The starting design is a nanobody (VHH) modelled against a bacterial HTH merR-type domain-containing protein. All structures and binding outcomes here are computed, and none has been measured.

Target: MKRLPLTTADILRKVGIPRHKLYYLEEMGYITPRLKPIGNVELRLFTQEDLQKITLLWKYLKEGFNHELAYEKTMKDLGRGKR

Starting design: DVQLVESGGGSVQAGGSLRLSCAASGRDSSVNTRAWFRQAPGKEREFVVAIRWSGGRTSYADSVKGRFTISVDNAKDTVYLQMNSLKPEDTAVYYCAAGELFTRRESFYKYWGLGTQVTVSS

A model of the two together, with the target as the first chain:
């Protein structure tokens, strides 16, 4: 089944993460959406894998872990930080 | 994969300046942070500076703030470290690193150069 890419609005709605927290994750490199240029602006496109990653990151951040530890826990859960 | 090659190291007297370069080749779209680390003889490798490729956010170790400046050249995939007012304690092998996260922790950096020697004599 084909999956459409997710926009920023989709991520905010599905995860419940505040916009400024999501932007901070991108700015610091915890997530890297694909950027699609449309005229003078860039559209952020997230995969289902990105959605999973952001969901776990936000969960650990809400639990009180700092960003780097939340990232380590997230990547361990996903099994991708070692490849 | 990304390969990193440092250059510009050398010897200089205290108070002098050097400019290090780190040229990247290859590609990894998730890797958007560049950093410099350094290791003096008998000491652990320590963070010097990091920069986000996009947006230009920087973080400097306290010991180099105001003396060192990092910059990027997107067209050449190259990062520069301008080192001014050099001190003998700046003597070290300087390593270029690249990774996903904007962080001071070396364990998060995925790619590393072989290093370039900087020697500052008094």
């Amino acid at each position: 089944m084909k999956r459409l890419p997710l926009t920023t609005a989709d991520i905010l709605r599905k995860v419940g993460i505040p916009r400024h927290k999501l932007y901070y994750l991108e700015e610091m490199g915890y997530i890297t959406p694909r950027l699609k240029p449309i005229g003078n602006v860039e559209l952020r496109l997230f995969t289902q894998e990105d959605l999973q990653k952001i969901t776990l990151l936000w969960k650990y951040l809400k639990e009180g872990f700092n960003h780097e530890l939340a990232y380590e826990k997230t990547m361990k859960d996903l099994g991708r930080g070692k490849r | 994969d990304v390969q990193l090659v440092e250059s510009g190291g050398g010897s200089v007297q205290a108070g002098g300046s050097l400019r290090l370069s780190c040229a990247a080749s290859g590609r990894d779209s998730s890797v958007n942070t560049r950093a410099w680390f350094r290791q003096a003889p008998g000491k652990e490798r320590e963070f010097v500076v990091a920069i986000r490729w996009s947006g230009g956010r920087t973080s400097y170790a306290d010991s180099v703030k105001g003396r060192f400046t990092i910059s990027v050249d997107n067209a050449k995939d190259t990062v520069y470290l301008q080192m001014n007012s050099l001190k003998p304690e700046d003597t070290a092998v300087y390593y270029c690193a690249a990774g996903e996260l904007f962080t001071r922790r070396e364990s998060f950096y995925k790619y590393w150069g072989l290093g370039t020697q900087v020697t500052v004599s008094s």

Numbering runs sequentially along each chain and follows no antibody scheme. In the binder's CDR2, R52 hydrogen-bonds to the backbone of target E26 and E27, while R57 forms a salt bridge with E27 and rests against M28. In CDR3, L101 lies against target Y30 and Y71, and F102 meets M28 through packing and a backbone hydrogen bond. The rest of the CDR3 contacts fall on a target helix: E100 hydrogen-bonds to Y71 and T103 to E68, R105 pairs with E68 and E72, and F108 covers E68, Y71 and E72. This design is the first lead, and every swap is in the binder.

## Variant 1: E100A

With E100A, predicted affinity for the target falls. The glutamate hydrogen-bonds to target Y71, whereas alanine only grazes M28 and G29. Binder R105 gains packing against E68, apparently too little to offset the lost bond.

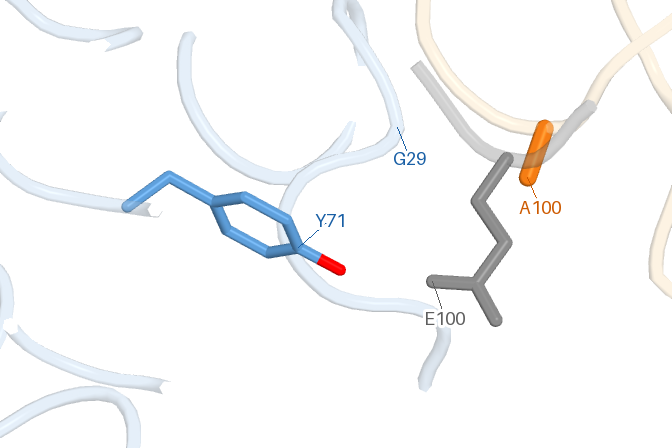
E100A near target G29 and Y71, with the old side chain gray, the new one orange and target residues blue. In every panel, a dashed line is a polar contact in that particular model; only those that persist from model to model count as bonds in the text.

## Variant 2: F108L

The predicted call on F108L is worse. The ring spans target E68, Y71 and E72, but the smaller leucine reaches only E68. Reduced coverage of the helix probably explains the drop in this setting, although binder R105 again adds packing against E68.

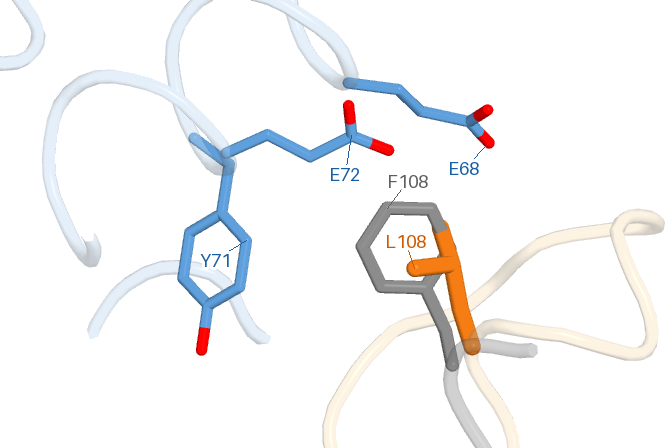
F108L beside target E68, Y71 and E72.

## Variant 3: R52L/F108L

R52L/F108L appears highly detrimental to predicted binding, and no reliable pose emerges. Leucine at 52 cannot donate arginine's side-chain hydrogen bonds to the backbone of target E26 and E27. F108L alone costs less, which suggests that R52L adds to the damage.

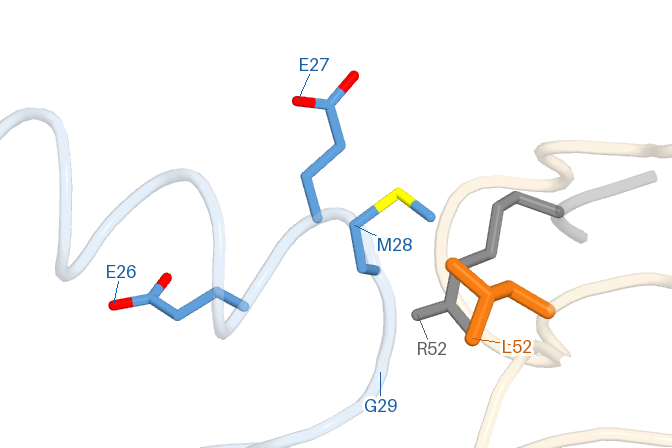
R52L beside target E26, E27, M28 and G29.

## Variant 4: S29Y

Against the target, S29Y makes for a better predicted binder. This CDR1 serine only brushes target T32. Tyrosine lies against T32 and R34 and hydrogen-bonds to the backbone of P33 and L35, while binder S30 also settles against T32. A long aromatic side chain with a polar tip seems well suited to this loop and strand. The variant becomes the current lead.

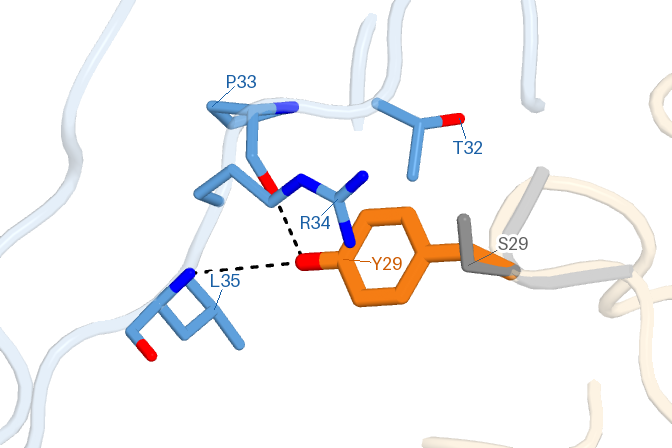
S29Y beside target T32, P33, R34 and L35.

## Variant 5: L101P

For L101P, predicted binding is far lower than for the current lead. Leucine sits against target Y30 and Y71, but the proline variant cannot be placed with confidence. Proline shortens the side chain and restricts the backbone, which this version of CDR3 may accommodate poorly.

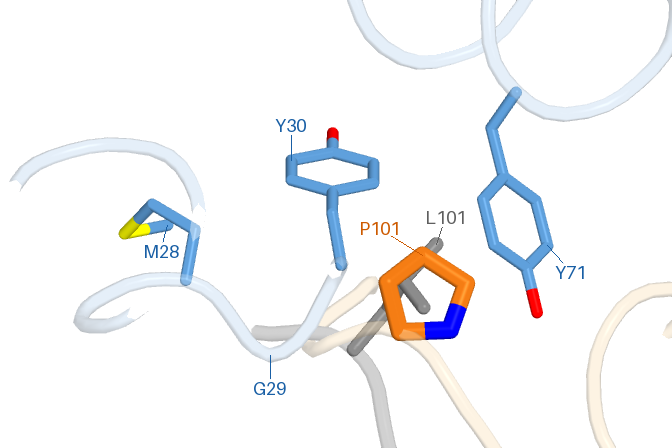
L101P near target M28, G29, Y30 and Y71.

## Variant 6: R52H

With R52H, computed affinity falls sharply and the pose becomes uncertain. Histidine can form hydrogen bonds, but it is shorter than arginine and mostly uncharged. It probably cannot reach the backbone of target E26 and E27 or complement their acidic side chains.

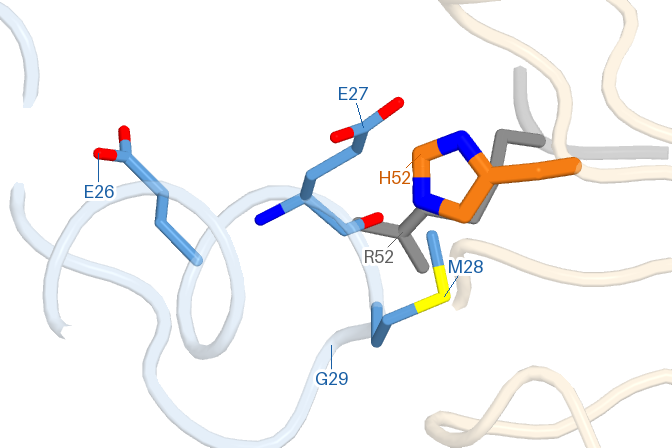
R52H near target E26, E27, M28 and G29.

## Variant 7: L101D

The predicted call on L101D is far worse, with no dependable pose. Aspartate puts a charge where leucine meets the rings of target Y30 and Y71, and shielding that charge from water is likely to be costly.

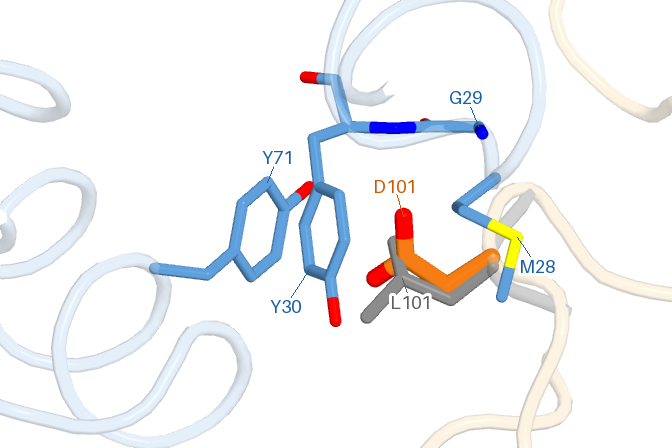
L101D laid onto the earlier design's pose, near target Y30 and Y71.

## Variant 8: L101A/F108Y

L101A/F108Y appears strongly detrimental to modelled binding. Alanine offers less nonpolar surface to target Y30 and Y71, while tyrosine adds a hydroxyl to the ring covering E68, Y71 and E72. The complex is too uncertain to interpret, and neither swap can be singled out.

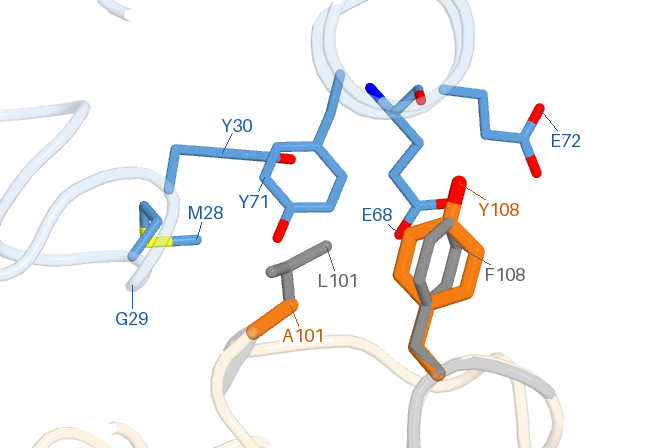
L101A/F108Y laid onto the earlier design's pose, near target Y30, E68, Y71 and E72.

## Variant 9: E100G/K110N

E100G/K110N makes for a much worse predicted binder. Glycine gives up the hydrogen bond to target Y71 and only skims M28 and G29. Position 110 has no stable target contact with either residue. Binder Y29 also loses its contacts with T32, P33 and R34, so a more flexible CDR3 may be shifting the whole binder, although the swaps are not separated.

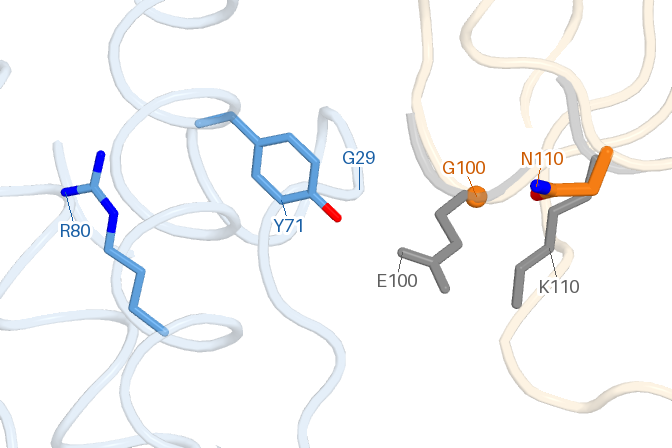
E100G/K110N with target G29, Y71 and R80.

## Variant 10: Y29M/L101E

For Y29M/L101E, predicted binding is much lower, and no trustworthy pose is found. Methionine lacks the ring and hydroxyl that tyrosine presents to target T32 through L35. Glutamate, like aspartate, brings a charge to target Y30 and Y71. Either change could contribute.

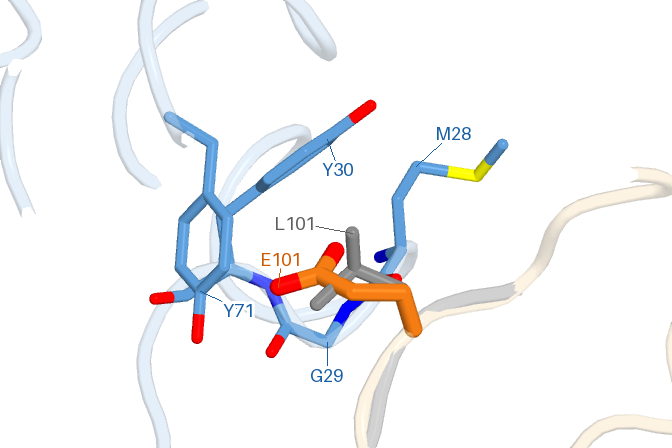
L101E laid onto the earlier design's pose, near target Y30 and Y71.

## Variant 11: L101F/F102W

With L101F/F102W, expected affinity falls steeply, and the binder's placement is unresolved. Both swaps keep hydrophobic character but add bulk, one at target Y30 and Y71 and the other at M28. Crowding could disturb the backbone hydrogen bond from position 102 to M28, but this remains an inference.

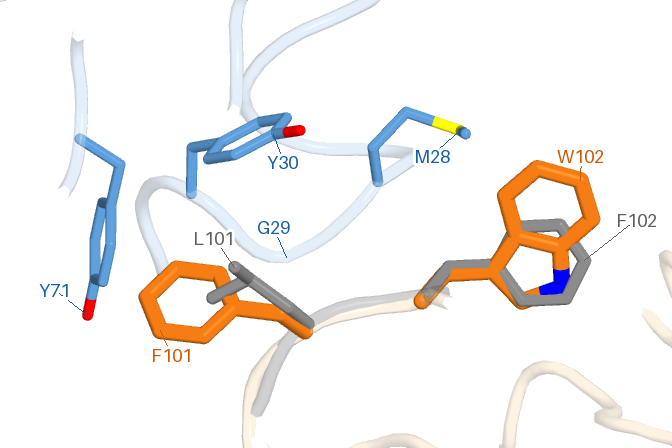
L101F/F102W laid onto the earlier design's pose, near target M28, G29, Y30 and Y71.

## Variant 12: R52S

The computed call on R52S is far worse, again without a reliable pose. Serine is polar but probably too short to bond to the backbone of target E26 and E27. Together with the leucine and histidine variants, this suggests that the site needs arginine's reach and charged hydrogen-bond donors.

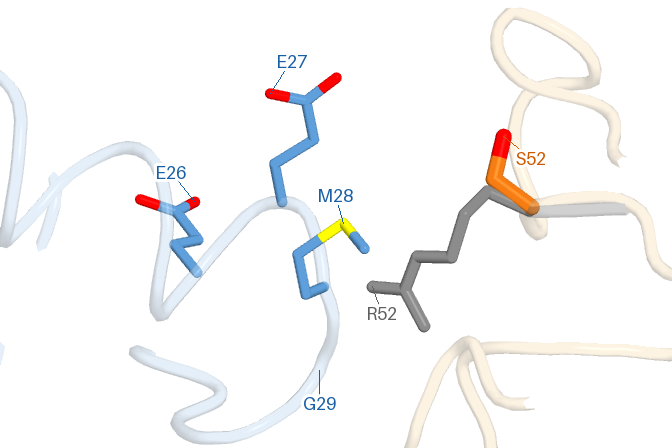
R52S laid onto the earlier design's pose, near target E26, E27 and M28.

## Variant 13: Y29D/F108H

Y29D/F108H appears very detrimental to predicted binding. Aspartate could in principle pair with target R34, but it sacrifices tyrosine's broad surface. Histidine offers a smaller, more polar ring to E68, Y71 and E72. With no credible pose, the loss cannot be divided between them.

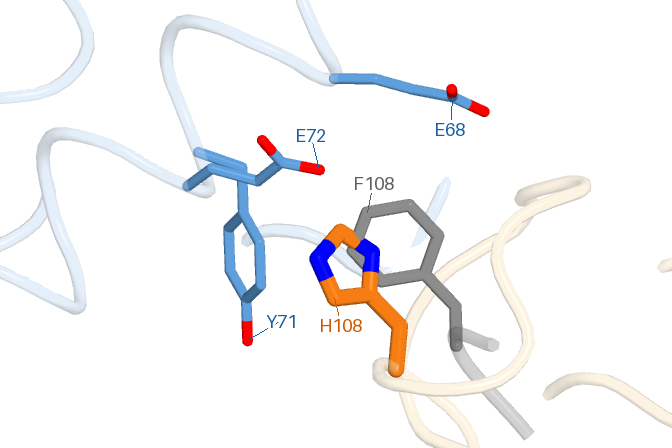
F108H near target E68, Y71 and E72.

## Variant 14: S30D/G55R

S30D/G55R makes for a better predicted binder. In CDR1, position 30 trades packing against target T32 for a salt bridge with R34. In CDR2, position 55 makes no lasting target contact as glycine or arginine. The new charge pair is a plausible explanation, but neither swap is tested alone. Both carry forward in the current lead.

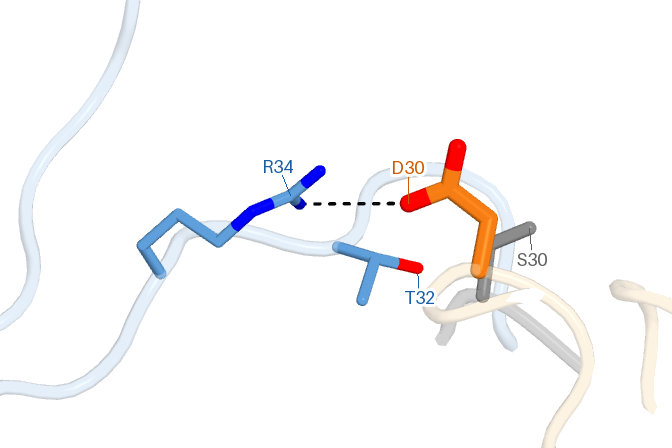
S30D beside target T32 and R34.

## Variant 15: L101P

For L101P on the updated lead, predicted binding is far lower. This time a pose is obtained, in which proline keeps contact with target Y30 and Y71 and adds G29. However, binder Y29 loses its packing against T32 and R34, and binder R57 its packing against E27. The cost seems to arise from how the other loops sit.

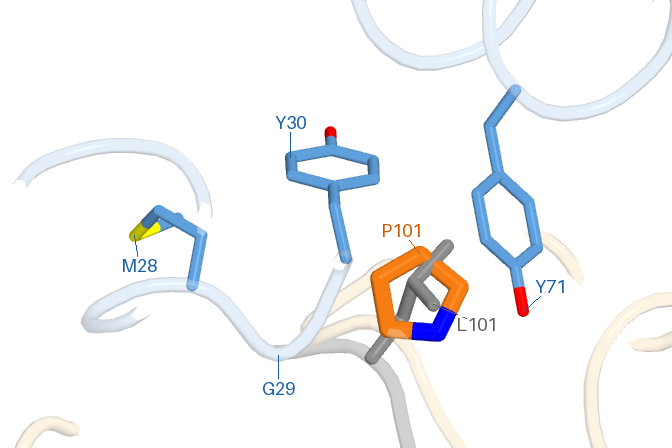
L101P beside target M28, G29, Y30 and Y71.

## Variant 16: E100A/L101P

With E100A/L101P, predicted affinity stays about where it was. Alanine loses the hydrogen bond to target Y71, while proline still rests against Y30 and Y71. Binder R55 takes over from R57 in packing against E27. E100A thus offsets the proline's penalty despite being unfavorable in the starting design, which suggests that these neighbors jointly shape the loop. The current lead is unchanged.

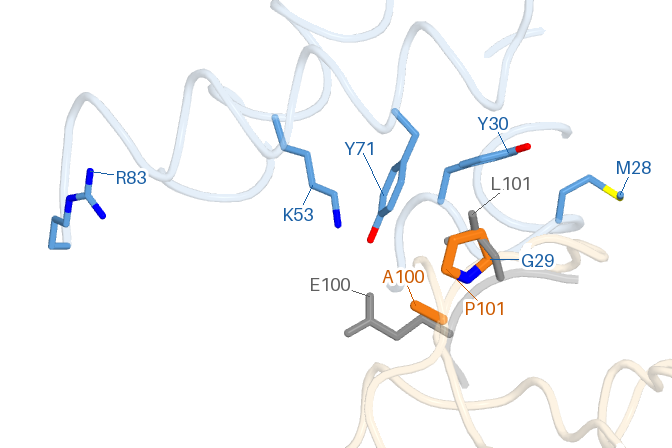
E100A/L101P with target M28, G29, Y30, K53 and Y71.

## Variant 17: R105Y/Y109E

The predicted call on R105Y/Y109E is far worse, and the pose is uncertain. Tyrosine cannot replace the salt bridges from R105 to target E68 and E72. Binder Y109 has no consistent target contact, but glutamate there adds negative charge to a loop facing an acidic helix. Both swaps may weaken the charge match.

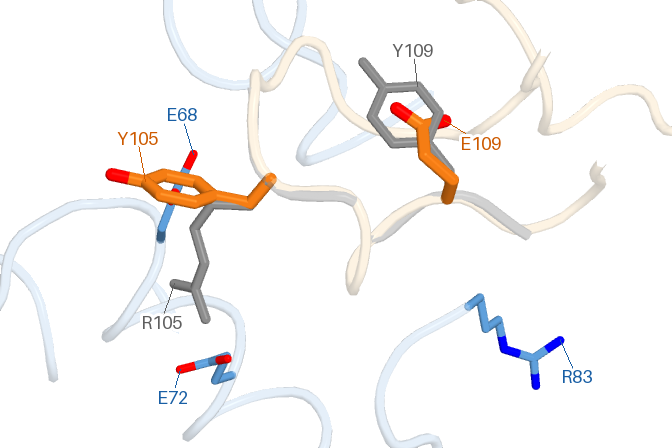
R105Y/Y109E laid onto the earlier design's pose, with target E68, E72 and R83.

## Variant 18: L101P/F108L

L101P/F108L appears beneficial to predicted binding. Proline keeps the contacts with target Y30 and Y71, and leucine now reaches E68, Y71 and E72, as phenylalanine did. Binder E100 gains a salt bridge with target K53 and packing against Y71, while binder R105 adds packing against E68. Each swap was unfavorable alone, although F108L was tested only in the starting design. Together they may let CDR3 sit more closely against the helix. This variant becomes the current lead.

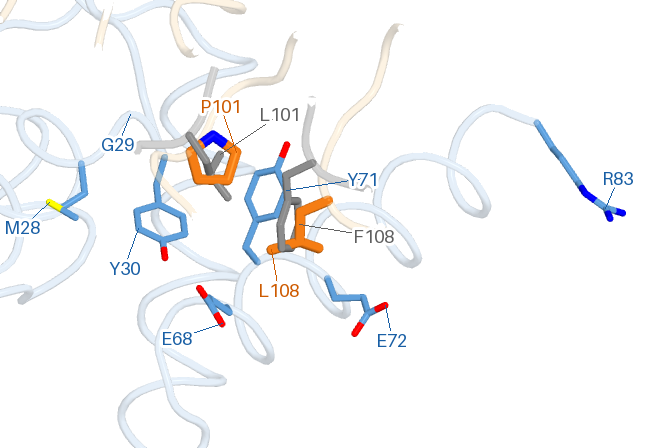
L101P/F108L with target Y30, E68, Y71 and E72.

## Final design

The best design overall is variant 18, which carries S29Y/S30D/G55R/L101P/F108L. It is predicted to bind far better than the starting design, and its interface is modelled with confidence.

Final design: DVQLVESGGGSVQAGGSLRLSCAASGRDYDVNTRAWFRQAPGKEREFVVAIRWSRGRTSYADSVKGRFTISVDNAKDTVYLQMNSLKPEDTAVYYCAAGEPFTRRESLYKYWGLGTQVTVSS

In this complex, binder R55 forms a salt bridge with target E26, while the pairing of binder D30 with target R34 is no longer among the contacts.

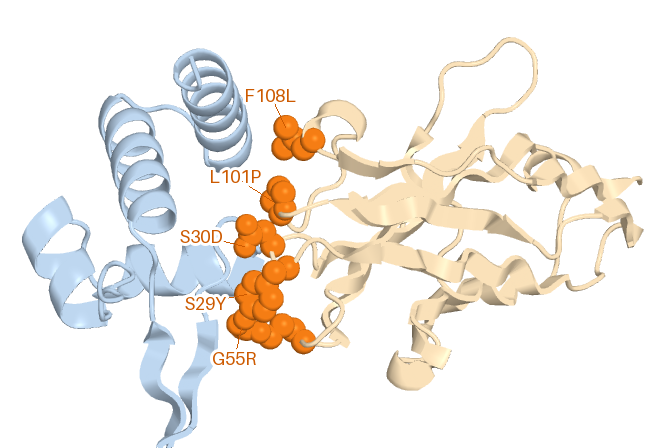
The final complex, with the target pale blue, the binder pale orange and the side chains that differ from the start as orange spheres.

## What the target wants

The predictions favor positive charge facing the target's acidic patches. Binder R52 anchors the backbone of E26 and E27, with R55 and R57 pairing with their side chains, while R105 and T103 engage E72 and E68. Tyrosine at binder position 29 extends the interface to target T32, P33 and R34.

Around target M28, Y30 and Y71, the predictions favor a close nonpolar fit from binder positions 101, 102 and 108, with E100 bonding to Y71 and K53. With E100 and F102 retained, proline at 101 and leucine at 108 do best as a pair.

The predictions argue against replacing R52, placing an acid at 101, or introducing proline there without an accompanying CDR3 change. Paired swaps that enlarge 101 and 102, or that remove Y29 or R105, also fare poorly, although their individual effects remain unresolved.